Q: What surface of the target does the binder cover?

A: The target is a type 12 methyltransferase from Desulfonatronovibrionaceae, possibly just one domain. The binder, an antibody Fv, covers a patch of loops and helices rich in arginine, acidic residues and proline. Every structure and every effect on binding here is a computational prediction, not a measurement.

Q: The target sequence is MQQHNASEPAGILKKHLHLFTASPLPGPVLDLACGSGRNGLFLAEQGLEVYFWDRDQSGLQKIHDLALEKKLKVHTKEVDLEAESESTLPPSFFGAVLVFRYLHRPLLPDIKNTLKPGGIIVYETFTSSQALLGRPTNPDFLLRDRELYSWFQDWEILHYFEGKTEAPQEYLAGLIARKPS

The starting antibody is VH: DVQLQESGPSLVKPSQTLSLTCSVTGDLIRLSSWSWIRKFPGNRLEYMGYVSKDGSTTYNPSLKSRISITRDTSKNQYYLDLNSVTTEDTATYYCANFDLFYWGQGTLVTVSA VL: DIVLTQSPATLSVTPGNSVSLSCRASQSVSYSLHWYQQKSHESPRLLIKYARVRDSGIPSRFRGRGRGTRFRLSINSVETEDFGMYFCQQGRSFPFTFGGGTKLEIK

Predicted complex (target, then binder):
């Protein structure tokens, strides 16, 4: 069986789509370290304006080409998010930020600051127990117990899950939170 | 608001067991890993070990034959036992959570005859 | 064990001036390097986590940088409340370890 639904948007995003469509966001969406852009493209197809940032220019070119073909409101930027000292994330610009399968702890303040008040974070990635399944095993890419929740505990928590999933079997933490005004 | 508070004797004689309690309020100890750290005179800090949320323990090899960390989740407390102490074990002892960066207030334990 | 070497051991500064404290690891700790301040008779106070992330409530005059084996803590315009001990701590590899400290004192 191929890696099922590699092109599908994340379940946490599909299940909570109403947070993006029921009322206007205070700014555009950022798909941060977007990879193939599966999550950001899902929102762009709903009519949202989406920025795609990643270091892999070939993936970004494919997103750009698809957006032109489908007339989606898309912006792409090649960026090394882990470059020392400097984030290029603009302060108070995005209405939502998506972070999937990506963890660079020094970037957390920039991620928080780039959201406008009332903006939404969707963050989902592997926890330390994932190493028991063989990939990833590098602790730099694995959340510690309740670490994700602790980053946003003073925000309005709209959704939180931490534990084992079933199809596929993974150990994840996933959070949706709204930035206070 | 999470608080960690160490308690136990301030004076222990050589060869005895040093026993400390950490009382945790504002969080449940069963949900995290919990640590003991000590600070010697002269400002050297040593990470002693921890108990994981599944109850397993991991100890600094420098202390392995002498240290035991246990917990009681019904009391929301965890404990340090350090056996066969010498004057070199005189230190300020801290309970802590290194995943969430909580520290206790610290308690000075003096080992002397 | 990963050895953390802090320098200088003592740093004398007049309030209002800026300082930089060094921490060097014997092998890479990636970004898992944390800075604490400790004043007499107090517990360690977390300043910077993960090399550059200020903890909640920490003034912006404290800045951390570095990755791998070389890290710095900068304090711009030192205030009288900043005097005390500063420790780095690595959280990458068990047993976790601390540097020997830098004492920041009034000149």

How are residues labelled?

A: H: and L: mark the antibody's heavy and light chains, each numbered sequentially. Unprefixed residues are the target's.

Q: What comes of glutamine in place of H:Leu31 and histidine in place of L:Arg92?

A: The pair is predicted to be strongly deleterious, leaving no reliable pose. In the starting design, H:Leu31 in CDR-H1 rests against Arg146, and L:Arg92 in CDR-L3 forms a salt bridge with Asp140. Either change could be responsible.

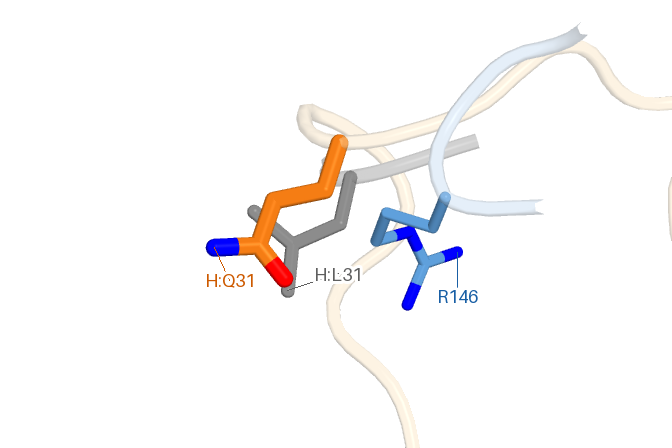
Glutamine in place of H:Leu31 near Arg146, with the old side chain gray, the new one orange and the target blue. Here and below, any dashes link polar atoms that lie close in one sampled model; a bond that most other predictions lack is treated as absent in the text.

Q: And asparagine in place of H:Asp99, in CDR-H3?

A: It comes out behind in the prediction. Aspartate lies against Arg144, close to the like-charged Asp145. Asparagine removes that repulsion but only grazes Arg144, and H:Leu100 loses contact with Arg146.

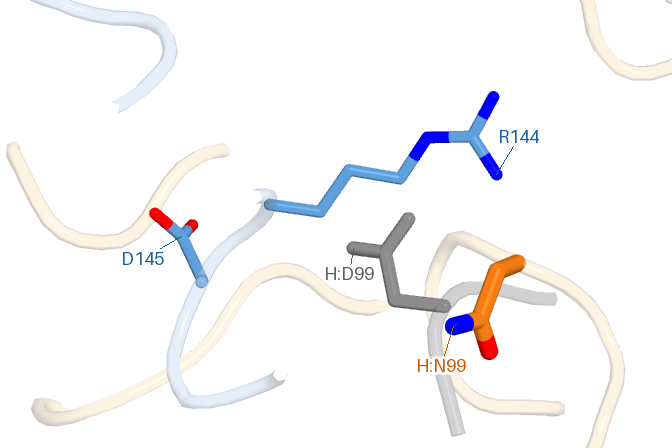
Asparagine in place of H:Asp99, with Arg144 and Asp145.

Q: What about proline in place of H:Leu28, in CDR-H1?

A: This is predicted to be beneficial and becomes the current lead. Neither residue steadily touches the target, though H:Leu100 gains contact with Glu147. Proline may stiffen the loop, but the contacts give no direct explanation.

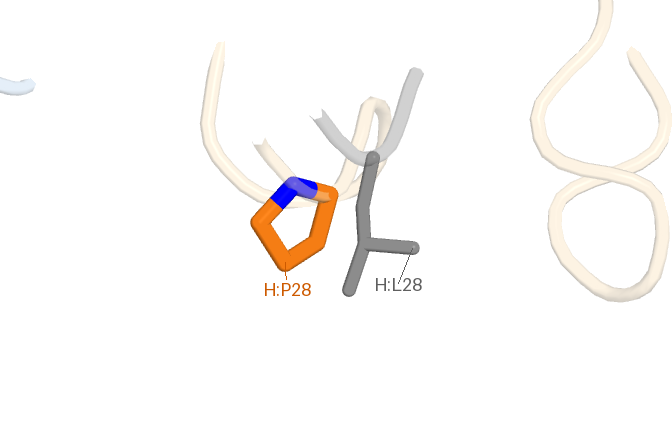
Proline in place of H:Leu28, with no target residue close enough to draw.

Q: Suppose tyrosine goes in place of H:Thr58, with asparagine in place of H:Asp99?

A: That comes out far behind, with no trustworthy pose. H:Thr58 in CDR-H2 has no steady target contact, while H:Asp99 in the current lead has a salt bridge to Arg144 that asparagine cannot keep. The tyrosine's share is unclear.

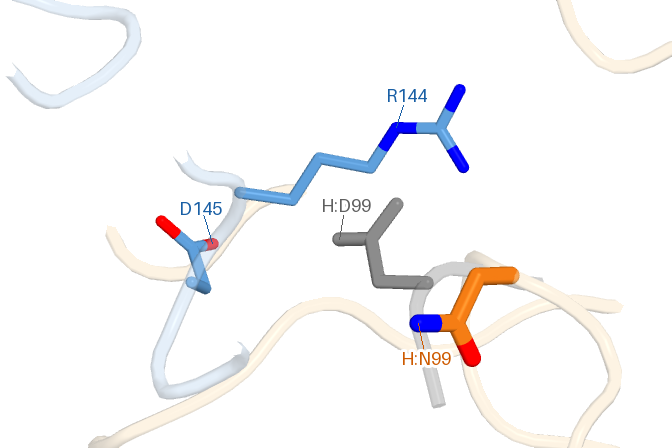
Asparagine in place of H:Asp99 beside Arg144 and Asp145.

Q: How about arginine in place of H:Ser33 and histidine in place of H:Leu100?

A: Together they are predicted to be deleterious. Where serine brushes Asp145, arginine brings positive charge near Arg144, a plausible penalty. Histidine keeps leucine's contact with Arg146 and hydrogen-bonds to the Asp145 backbone, but loses Glu147.

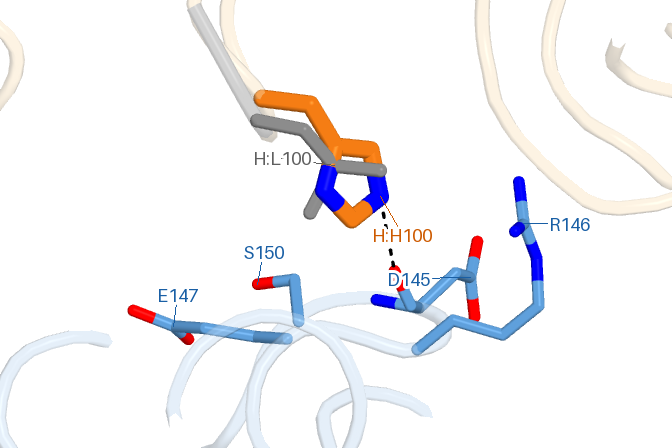
Histidine in place of H:Leu100 among Asp145, Arg146, Glu147 and Ser150.

Q: What of asparagine in place of H:Asp99 with tyrosine in place of L:Phe96?

A: This pair comes out ahead and becomes the current lead. In CDR-L3, phenylalanine makes no steady contact, whereas tyrosine's hydroxyl lets it hydrogen-bond to Arg144. Asparagine trades the salt bridge for a hydrogen bond to that same arginine, and H:Ser32 and H:Ser33 gain hydrogen bonds to Asp145. Since asparagine alone fell behind earlier, it may need this partner, though the tyrosine is untested alone.

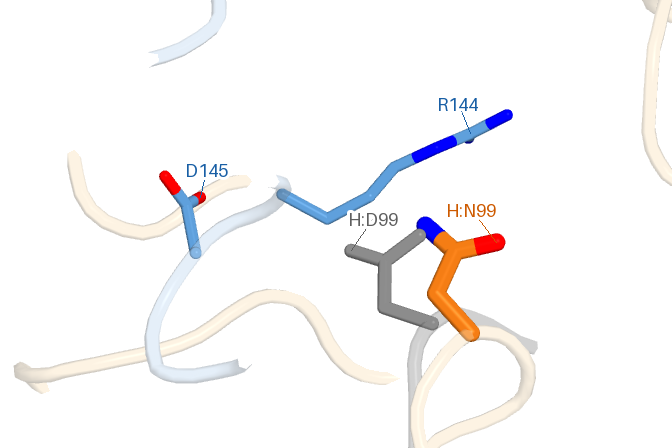
Asparagine in place of H:Asp99, shown with Arg144 and Asp145.

Q: And asparagine in place of H:Ser32, in CDR-H1?

A: The predicted effect is strongly deleterious. Serine hydrogen-bonds to the Asp145 backbone, while the larger asparagine lies against Arg146 instead. H:Leu100 loses both Arg146 and Glu147, suggesting little spare room here.

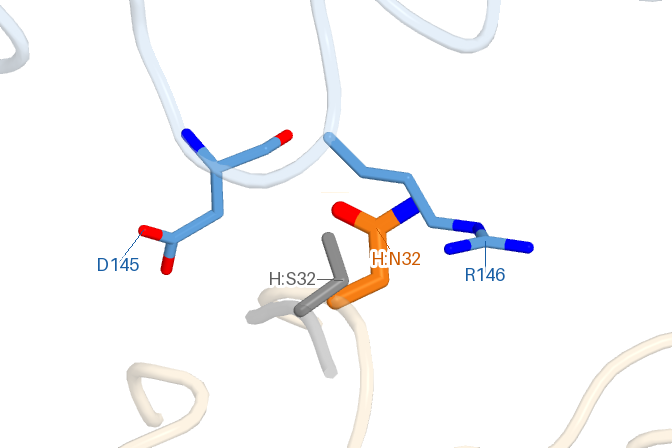
Asparagine in place of H:Ser32, with Asp145 and Arg146.

Q: What happens with glutamate in place of H:Leu31 and arginine in place of H:Lys53?

A: They fall far behind, and no dependable pose emerges. Leucine rests on Arg146, and the CDR-H2 lysine touches Asp145 and pairs with Glu162. Both new charges look complementary, so charge matching alone seems insufficient.

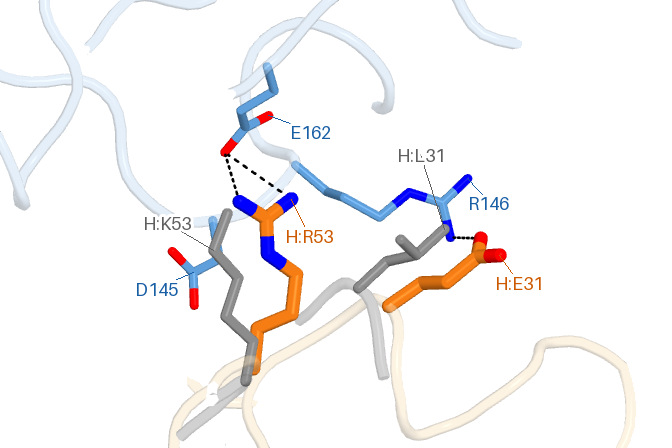
Glutamate in place of H:Leu31 and arginine in place of H:Lys53, with Asp145, Arg146 and Glu162.

Q: Consider phenylalanine in place of H:Tyr102 and glycine in place of L:Tyr50.

A: The prediction is strongly deleterious, without a credible pose. Phenylalanine lacks the hydroxyl with which H:Tyr102 reaches Gln153. Glycine removes the CDR-L2 side chain that covers Arg105 and Pro106 and hydrogen-bonds to Glu147. This trial cannot separate the two losses.

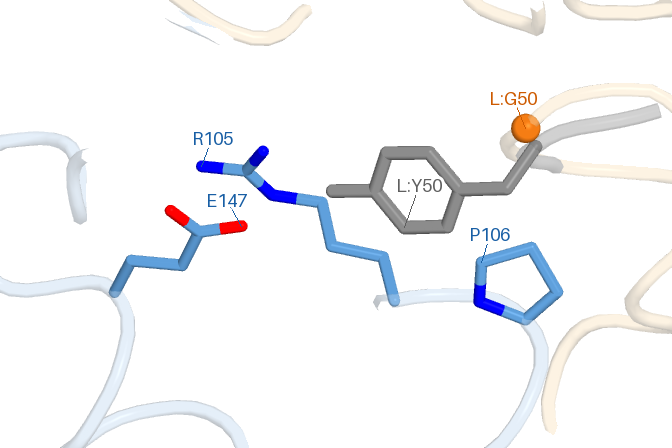
Glycine in place of L:Tyr50, overlaid on the earlier pose, with Arg105, Pro106 and Glu147.

Q: How does glutamine in place of L:Tyr31, in CDR-L1, fare?

A: It comes out behind. Tyrosine spans His104, Arg105, Pro106 and Asp140, and hydrogen-bonds to the Asp140 backbone. Glutamine keeps only Pro106, probably because it lacks the ring's broad face.

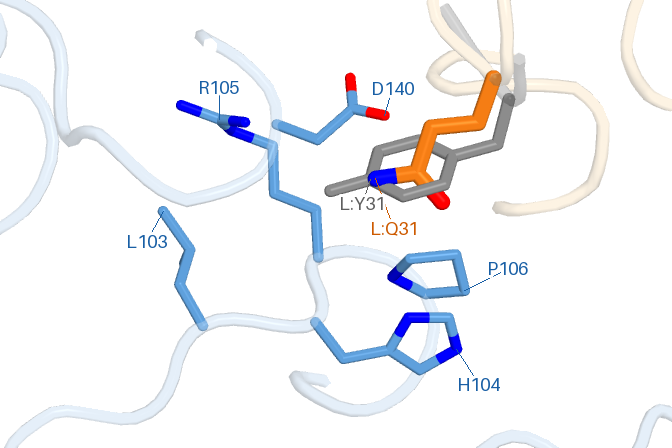
Glutamine in place of L:Tyr31, with His104, Arg105, Pro106 and Asp140.

Q: And threonine in place of L:Tyr50?

A: On its own, this is predicted to be strongly deleterious, and the pose becomes uncertain. Threonine has a hydroxyl but is probably too short to reach Glu147 or cover Arg105 and Pro106.

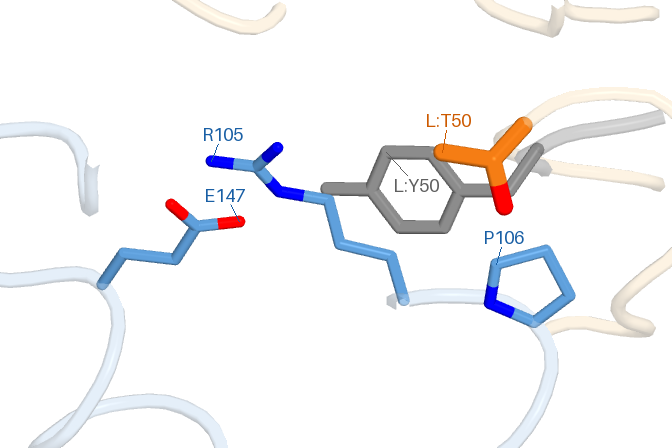
Threonine in place of L:Tyr50, overlaid on the earlier pose, with Arg105, Pro106 and Glu147.

Q: What about methionine in place of L:Arg92 and leucine in place of L:Tyr96?

A: These come out far behind, with no convincing placement. Arginine touches Pro139 and pairs with Asp140, and tyrosine hydrogen-bonds to Arg144. Nonpolar replacements can supply neither polar link.

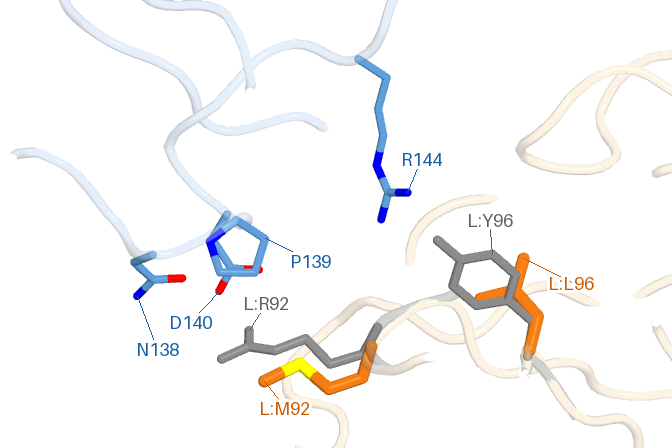
Methionine in place of L:Arg92 and leucine in place of L:Tyr96, overlaid on the earlier pose, with Pro139, Asp140 and Arg144.

Q: What does tryptophan in place of L:Tyr31 do, alongside isoleucine in place of L:Val53?

A: A strongly deleterious effect is predicted. Tryptophan keeps His104 and Pro106 but loses Arg105 and Asp140. In CDR-L2, isoleucine keeps only Pro109 of valine's two proline contacts. The pose shifts and L:Tyr96 loses its bond to Arg144, perhaps because of the added bulk.

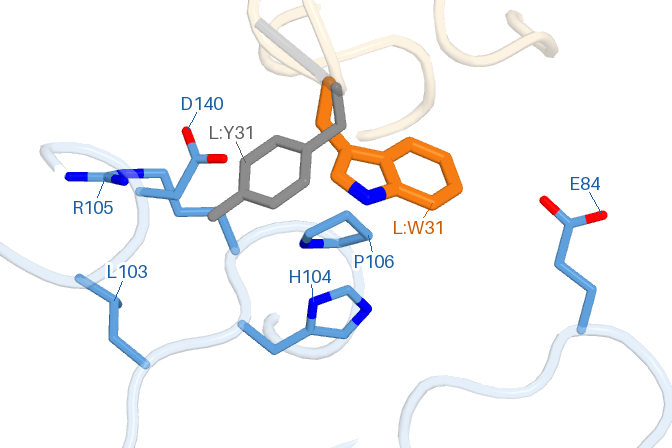
Tryptophan in place of L:Tyr31, with His104, Arg105, Pro106 and Asp140.

Q: And leucine in place of L:Ser30 with methionine in place of L:Arg92?

A: The combination lands far behind, lacking a reliable pose. Serine hydrogen-bonds to Asp140 and arginine forms a salt bridge with it, so this carboxylate would lose two polar partners at once.

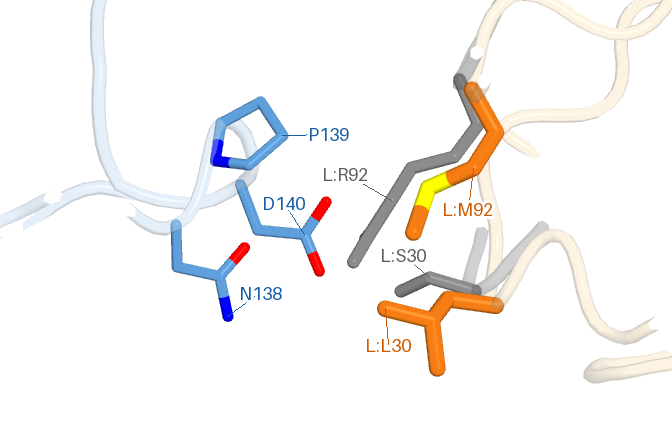
Leucine in place of L:Ser30 and methionine in place of L:Arg92, overlaid on the earlier pose, with Asn138, Pro139 and Asp140.

Q: Take alanine in place of H:Asn99 and arginine in place of L:Tyr50.

A: They are predicted to be strongly deleterious, with the pose unresolved. Alanine cannot reproduce asparagine's hydrogen bond to Arg144. Arginine might pair with Glu147, but it replaces the ring beside Arg105 with a like charge.

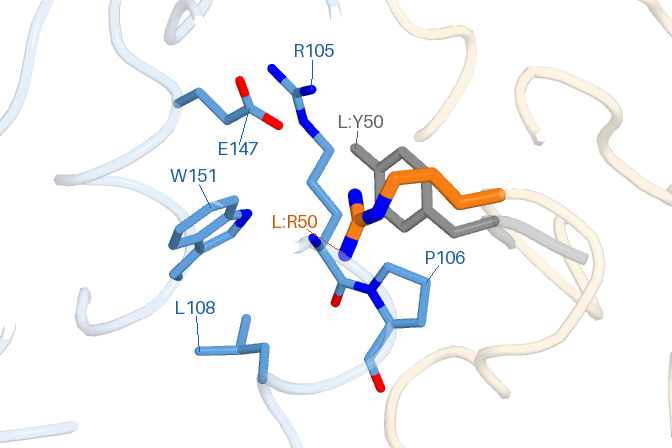
Arginine in place of L:Tyr50, overlaid on the earlier pose, with Arg105, Pro106 and Glu147.

Q: How about asparagine in place of L:Ser30 and glycine in place of L:Ala51?

A: This comes out ahead and becomes the current lead. Asparagine, in CDR-L1, keeps serine's hydrogen bond to Asp140 and also nestles against it. L:Arg92 gains packing there while L:Tyr31 loses some. Neither alanine nor glycine steadily touches the target, yet the benefit could come from either change.

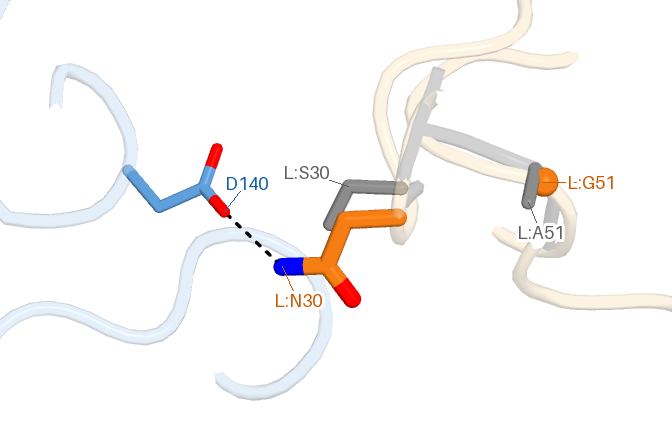
Asparagine in place of L:Ser30 and glycine in place of L:Ala51, with Asp140.

Q: And phenylalanine in place of L:Arg92?

A: The prediction puts it far behind. The ring still touches Asp140, but arginine's salt bridge and its hydrogen bond to Asn138 are gone, and several heavy-chain contacts disappear too. Packing apparently cannot substitute for those polar bonds.

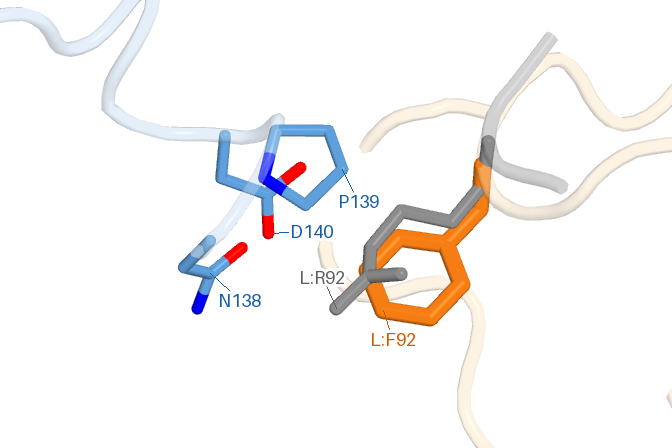
Phenylalanine in place of L:Arg92, with Asn138, Pro139 and Asp140.

Q: Which design is best overall?

A: The one carrying H:Pro28, H:Asn99, L:Asn30, L:Gly51 and L:Tyr96. It comes out far ahead of the start, with a confidently predicted interface.

Its sequence is VH: DVQLQESGPSLVKPSQTLSLTCSVTGDPIRLSSWSWIRKFPGNRLEYMGYVSKDGSTTYNPSLKSRISITRDTSKNQYYLDLNSVTTEDTATYYCANFNLFYWGQGTLVTVSA VL: DIVLTQSPATLSVTPGNSVSLSCRASQSVNYSLHWYQQKSHESPRLLIKYGRVRDSGIPSRFRGRGRGTRFRLSINSVETEDFGMYFCQQGRSFPYTFGGGTKLEIK

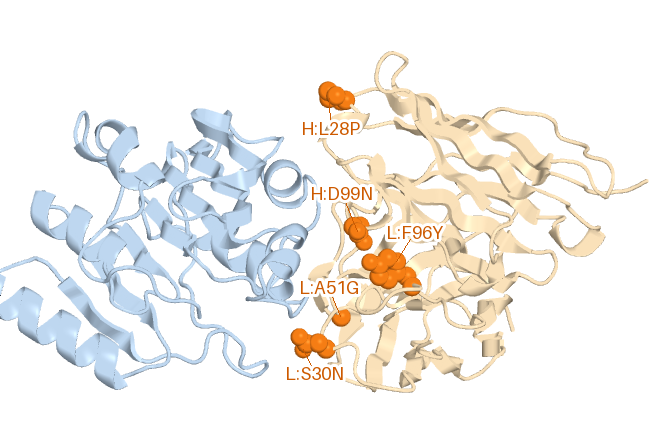
The final complex, with the target pale blue, the binder pale orange and side chains that differ from the start as orange spheres.

Q: What does this target want from a binder?

A: The predictions favor tyrosines at L:31 and L:50, covering Arg105 and Pro106 while hydrogen-bonding to the Asp140 backbone and Glu147. Around Asp140 they favor polar partners, with arginine at L:92 and asparagine, introduced alongside L:Gly51, at L:30. Arg144 is best served by L:Tyr96 together with H:Asn99. Near Asp145 and Arg146, the best design keeps small serines at H:32 and H:33, leucines at H:31 and H:100, and lysine at H:53, with proline at H:28 away from the contact surface.

The predictions argue against replacing either light-chain tyrosine over Pro106, giving Asp140 nonpolar partners or crowding H:32. More tentatively, since the evidence comes from a paired change, they disfavor added positive charge beside Arg144.